Designing a minibinder against Bacteroides lactoylglutathione lyase

Target, lactoylglutathione lyase from Bacteroides: MLENARFHHIGFAVNDIEKVKPEYVAGGYVVSETVIEPIQKVYVAYACREGFPTVELLQPLDETSPIVKILAKNGPTPYHICYAVDDIDEAMQELRARKFMPLAKPIPGHGLDDALMVFMFKKNVGLVQLAQIKE

Starting binder: MVLLYGVDVENVVEAFISDGYGNKSDEELAEEITEFILEVQDLYPGDPAYKEVYDLIVEEIKLQQ

A model of the two together, with the target as the first chain:
């Protein structure tokens, strides 16, 4: 799966980013300002620490957010891994050949300097996100 | 772009038709796509949302025919 991808972040659904940020700061992370992703209907913030996986904290924007049901069922939880790829169209084709299906066309991720991002899903494997970030 | 349960219906229907419409009836395709959308949300076919999603998917398949 994805021969040339690099790890980018773990997406972690939470009920309230502002309540969670202090725990990451206490753990030595630098946490970004909270940004709105209006198409994905979430607030996001990125928690970064050298030598540790980056964590994307996601909070529902409103009751129409796709993560509302995930949170209701599981509570706060990781729910996707994002991979950085050089060419998002090529990476999507690689995953489609493995029977992942896209949830939408790629869109700019405001929290990642408008890098193109897309979710792909496969039954029994789960949700994978691609971000077009060239080395 | 307007998303339904995190999914762009127009795009997903187009993708399924492109990748594997095969010998499936429109009804079989609609069932498969509806289950896909519900599974993204960790829901199963018994969820009350099934019929609402299914009806929207059937309409989109018709529009793309």
């Amino acid at each position: 799966m994805l021969e040339n991808a690099r790890f980018h972040h773990i997406g972690f659904a939470v009920n309230d980013i502002e309540k969670v940020k202090p725990e990451y700061v206490a753990g030595g992370y630098v946490v970004s300002e909270t940004v709105i992703e209006p198409i994905q209907k979430v607030y996001v913030a990125y928690a970064c620490r050298e030598g540790f996986p980056t964590v994307e904290l996601l909070q529902p924007l409103d009751e129409t957010s796709p993560i509302v049901k995930i949170l209701a069922k599981n509570g706060p939880t990781p729910y996707h891994i994002c991979y950085a790829v050089d060419d998002i169209d090529e990476a999507m084709q690689e995953l489609r050949a493995r029977k992942f299906m896209p949830l939408a066309k790629p869109i700019p991720g405001h929290g990642l300097d408008d890098a193109l991002m897309v979710f792909m899903f496969k039954k029994n494997v789960g949700l994978v996100q691609l971000a077009q970030i060239k080395e | 772009m307007v998303l339904l349960y995190g999914v762009d219906v127009e795009n997903v229907v187009e993708a399924f038709i492109s990748d594997g419409y095969g010998n499936k009836s429109d009804e079989e395709l609609a069932e498969e796509i509806t289950e896909f959308i519900l599974e993204v949300q960790d829901l199963y076919p018994g969820d009350p949302a099934y019929k609402e999603v299914y009806d929207l998917i059937v309409e989109e398949i018709k529009l793309q025919q």

All structures and binding outcomes here are computed predictions; none has been measured.

1. What does S18F, in the binder's first helix, do to the starting design?

Prediction: The modelled interface deteriorates. The serine only grazes target R96, and the phenylalanine finds no steady partner. Nearby, binder A15 loses its backbone hydrogen bond to target R96, and binder D19 leaves target M101, suggesting that the bulky ring unsettles its neighbours. The starting design remains the current lead.

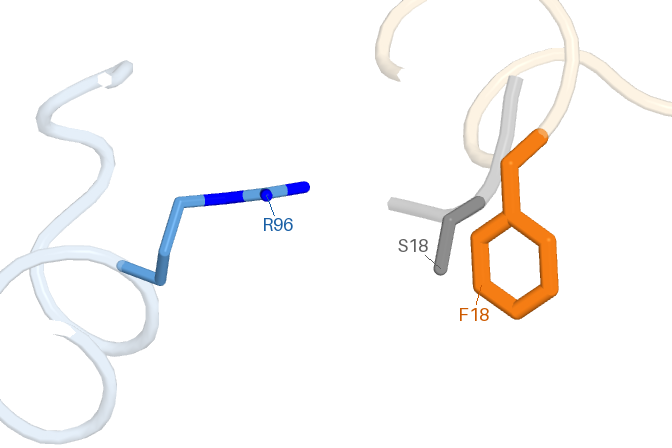
S18F beside target R96, with the old side chain gray, the new one orange and the target blue. Each close-up shows one of several predicted models, with close polar atoms joined by dashes; the text counts only contacts that most of the models share.

2. How does F36I+V40I, in the second helix, fare?

Prediction: The design ranks worse and is dropped. Binder F36 spans target M101, L103 and F121, a hydrophobic patch, whereas I36 reaches only F121. Binder I40 keeps the valine's contacts with target L103 and F121. The lost ring is a plausible cause, though the pair does not separate the two substitutions.

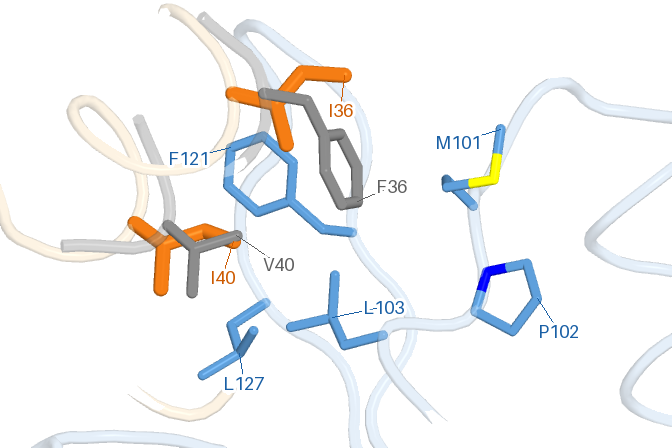
F36I+V40I with target M101, P102, L103, F121 and L127.

3. What about F36L+D42E, in the second helix and the loop after it?

Prediction: This pair is expected to impair binding and is not kept. Leucine holds target M101 and F121 but misses L103. Binder E42 retains the salt bridge and backbone hydrogen bond to target K73, yet no longer nestles against it. Both substitutions preserve chemical character while losing some fit, so either could be responsible.

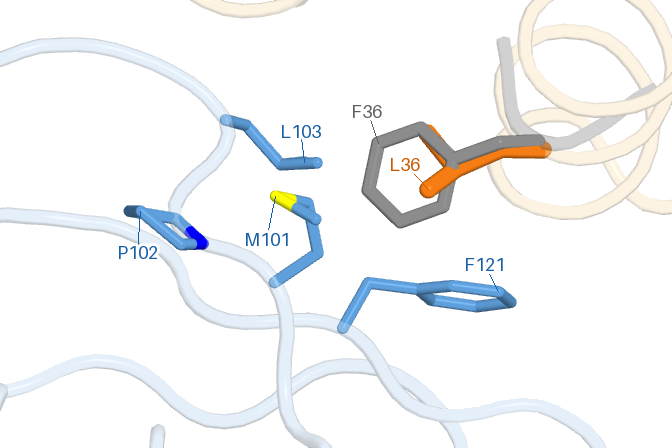
F36L with target M101, P102, L103 and F121.

4. What follows from N11Y in the first helix?

Prediction: The modelled interface improves. The asparagine rests against target A104 alone, while the tyrosine also covers P102 and K105. A broad ring can lie against proline and the hydrocarbon part of lysine, which probably outweighs binder A15 losing touch with target P102. This design becomes the current lead.

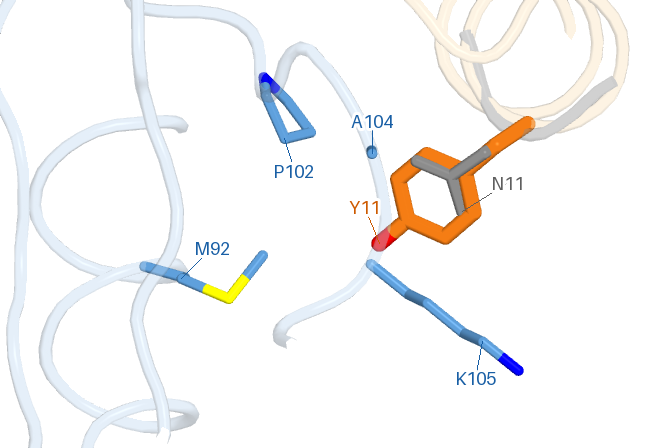
N11Y with target M92, P102, A104 and K105.

5. How does the current lead respond to Q41Y, at the end of the second helix?

Prediction: It ranks worse, so glutamine stays. A hydrogen bond to the backbone of target P66 gives way to ring contact with target K69. Binder M1 also loses target A104, K105 and I107, so accommodating the ring may disturb the binder's N-terminus.

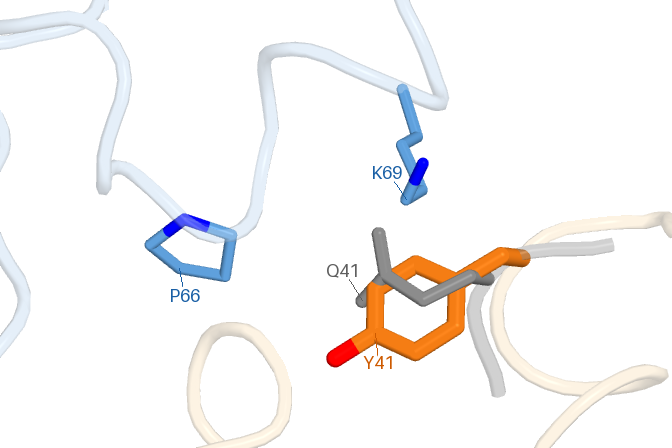
Q41Y with target P66 and K69.

6. What is the effect of E32F, earlier in the second helix?

Prediction: It is expected to improve binding and joins N11Y in the current lead. An acidic side chain becomes an aromatic one, but neither touches the target steadily. The contacts do not explain the gain.

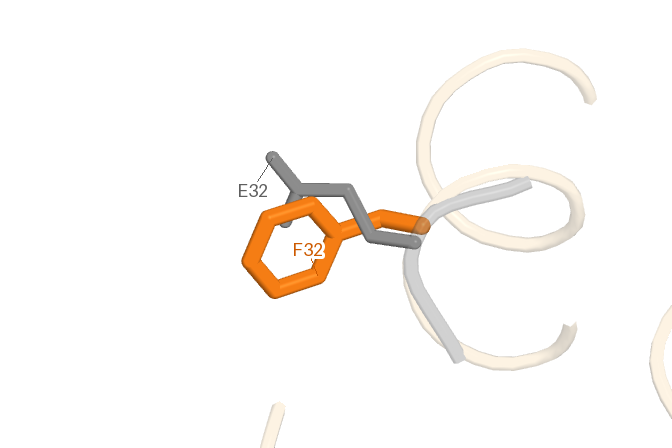
E32F, with no target residue near enough to draw.

7. What happens with L43N, in the loop after the second helix?

Prediction: The substitution is harmful in the model and is discarded. Leucine lies against target K69, probably along its hydrocarbon stem, while the polar asparagine merely brushes target F121. Binder Y5 also loses target K69, and the salt bridge between binder D42 and target K73 breaks. Leucine may help seat this loop.

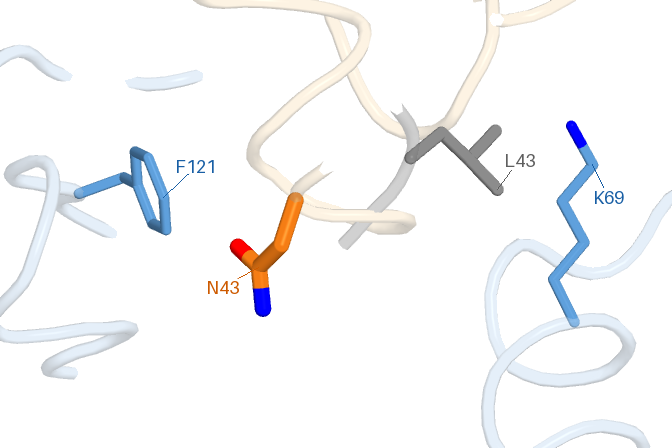
L43N with target K69 and F121.

8. Where does G6D+Y11E, in the opening loop and first helix, rank?

Prediction: It ranks worse than the current lead. Binder E11 keeps target A104 and K105 but gives up the ring's contact with P102. Binder D6, like the glycine, only skims the target. Elsewhere, binder L4 gains target K69 and I70 while binder M1 loses contacts. The opening loop seems to shift, but neither substitution can be blamed alone.

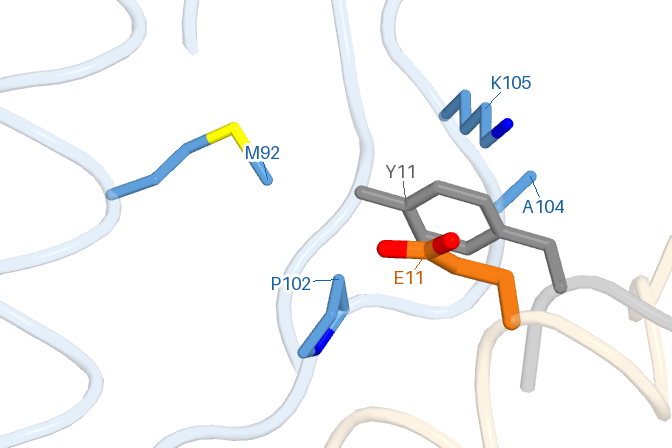
Y11E with target M92, P102, A104 and K105.

9. What does F36N do in the second helix?

Prediction: The modelled interface deteriorates, and phenylalanine is retained. The small polar amide touches target F121 but leaves M101 and L103. Binder E35 gains a salt bridge to target K123, and binder I37 reaches target L103, but these apparently cannot replace the ring's hydrophobic coverage.

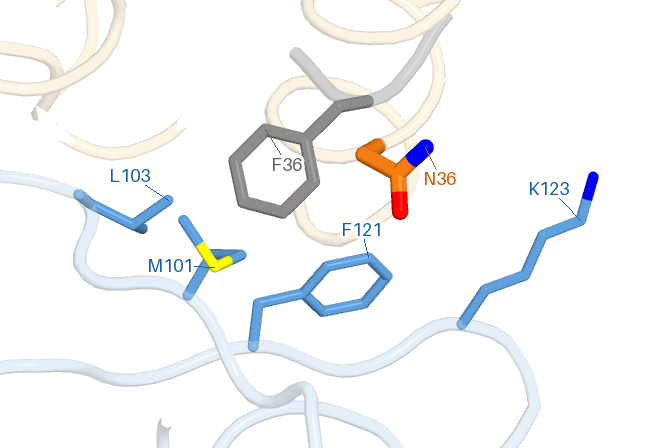
F36N with target M101, L103, F121 and K123.

10. How does V12Y+Q41Y, with a substitution in each of these helices, compare?

Prediction: It ranks far worse and is set aside. Binder Y12 adds target M101 to the valine's contact with L103. Binder Y41 leans on target P66 without the glutamine's hydrogen bond, and binder M1 loses target I39, A104 and K105. Two larger side chains may distort the fit, though their separate shares are unknown.

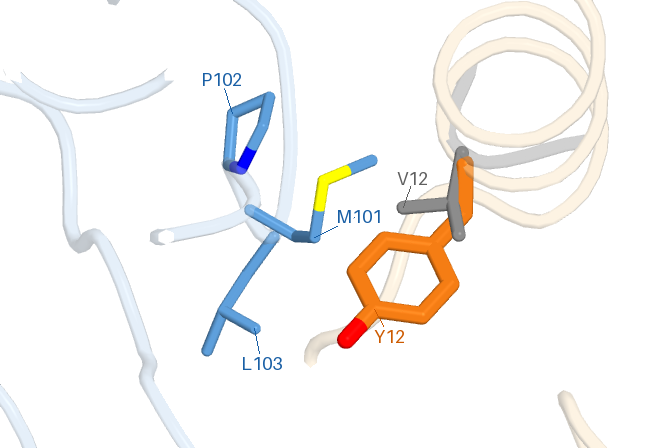
V12Y with target M101, P102 and L103.

11. And Y5V+Q41Y, in the opening loop and second helix?

Prediction: The pair is computed to be harmless, ranking about level, so the current lead stands. Binder position 5 trades target K69 for K41 and P66. Binder Y41 meets target P66 and I70 in place of the hydrogen bond. Since Q41Y alone ranks worse in an earlier background, the smaller valine may make room for it.

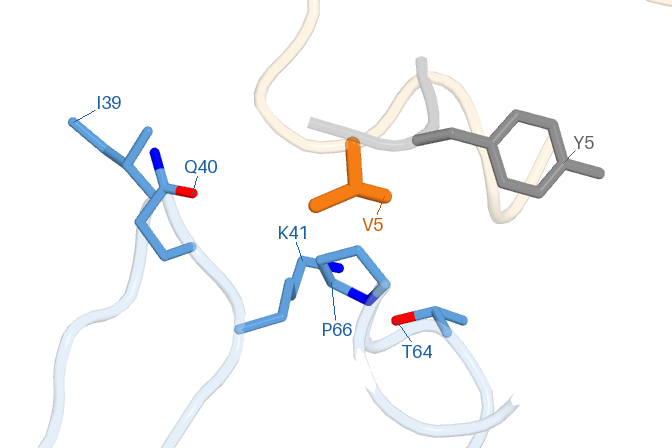
Y5V, with the old binder laid onto the new pose, near target I39, Q40, K41, T64 and P66.

12. What comes of V12M+F36S, in the first and second helices?

Prediction: Binding is predicted to suffer, and neither substitution is kept. Methionine contacts target L103 just as valine does, while serine retains only F121 of the ring's three target partners. Binder F32 and E35 gain contact with target K123. The loss of hydrophobic coverage resembles F36N, although the methionine may contribute too.

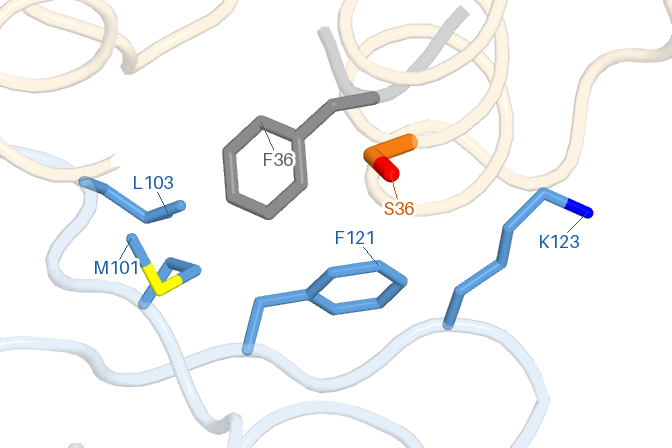
F36S with target M101, L103, F121 and K123.

13. How does V7R, in the opening loop, turn out?

Prediction: The design ranks worse, so valine stays. Arginine still touches target L103, but binder M1 loses target I39, A104 and I107. A long, charged side chain probably suits this nonpolar spot less well than a compact one, even though binder Y11 gains target M92.

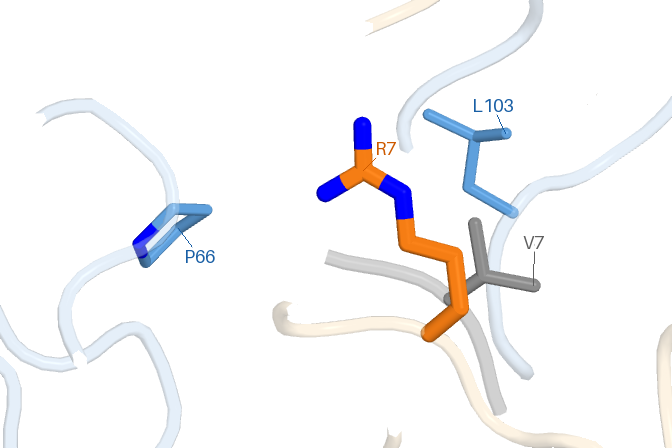
V7R with target P66 and L103.

14. What does S18E+Q41N do across the first and second helices?

Prediction: The pair is expected to be helpful, and both substitutions enter the current lead. Where serine only grazes target R96, glutamate forms a salt bridge with it. The shorter binder N41 gives up the hydrogen bond to target P66 and hardly reaches that residue. Charge pairing is a plausible explanation, but neither substitution is tested alone.

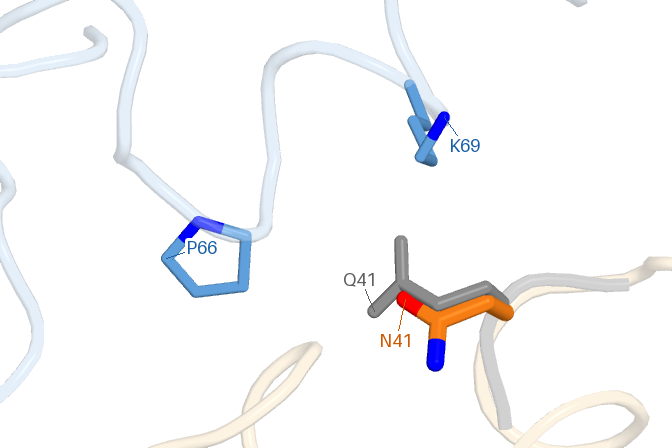
Q41N with target P66 and K69.

15. What happens when F36I is made on its own in the second helix?

Prediction: The modelled interface deteriorates sharply, and the current lead is unchanged. Isoleucine again keeps target F121 while losing M101 and L103. Binder D19 and E39 also lose their packing against target M101 and K123, respectively. Hydrophobicity alone appears insufficient here; the ring's reach and flat shape seem to matter.

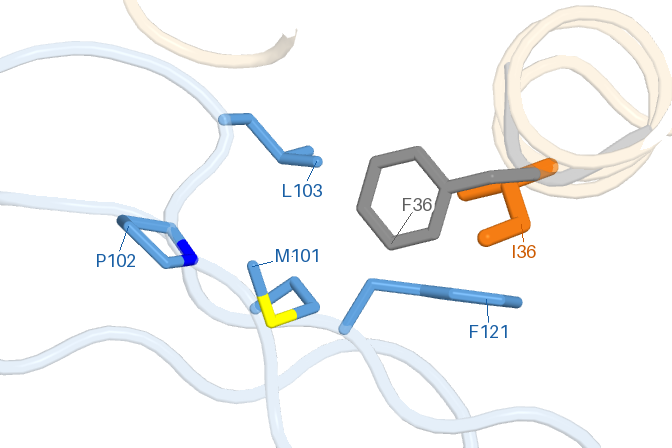
F36I with target M101, P102, L103 and F121.

16. How does V12L+K24M, in the first helix and the following loop, fare?

Prediction: It ranks better and becomes the current lead. Leucine exchanges the valine's contact with target L103 for a light touch on M101 and P102. Binder position 24 has no steady target partner as lysine or methionine, and binder Y5 loses target K69. These contacts leave the improvement unexplained.

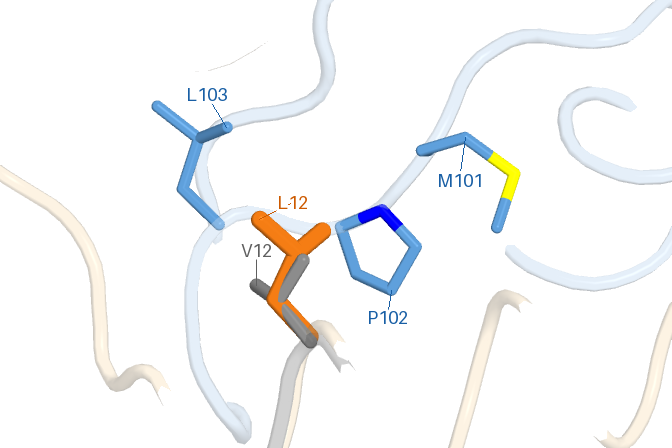
V12L with target M101, P102 and L103.

The best design overall carries N11Y+V12L+S18E+K24M+E32F+Q41N. It ranks far better than the start, and its interface is predicted with confidence.

Final binder: MVLLYGVDVEYLVEAFIEDGYGNMSDEELAEFITEFILEVNDLYPGDPAYKEVYDLIVEEIKLQQ

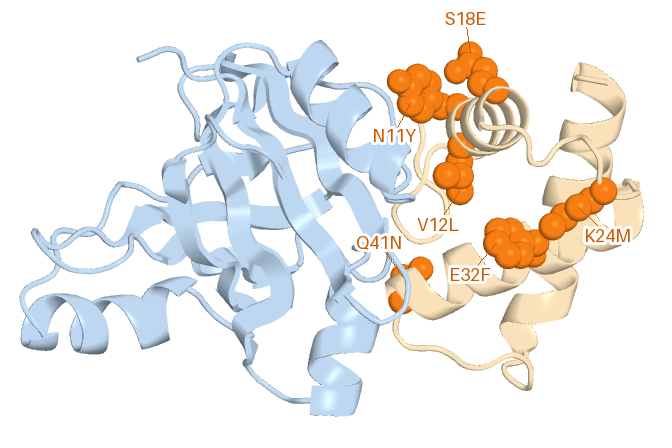
The whole final complex, with the target pale blue, the binder pale orange and side chains that differ from the start as orange spheres.

What does this target want from a binder?

The predictions favor hydrophobic coverage of target M101, L103 and F121. Binder F36 spans all three, supported by nonpolar V7, F16 and V40. Alongside, binder D8 makes a backbone hydrogen bond with target L103, and an aromatic ring at binder position 11 covers target P102, A104 and K105. Binder M1 rests on target I39, A104, K105 and I107, and binder L43 on target K69.

Around this patch, the predictions favor acidic side chains facing the target's basic ones: binder E18 and D19 with target R96, binder E39 with target K123, and binder D42 with target K73. Binder L12, M24, F32 and N41 come with better designs but have no clear contact role.

The predictions argue most consistently against replacing binder F36 with an aliphatic or polar residue. They also disfavor arginine at binder position 7, phenylalanine at 18, asparagine at 43, and tyrosine at 41, either alone or paired with tyrosine at 12.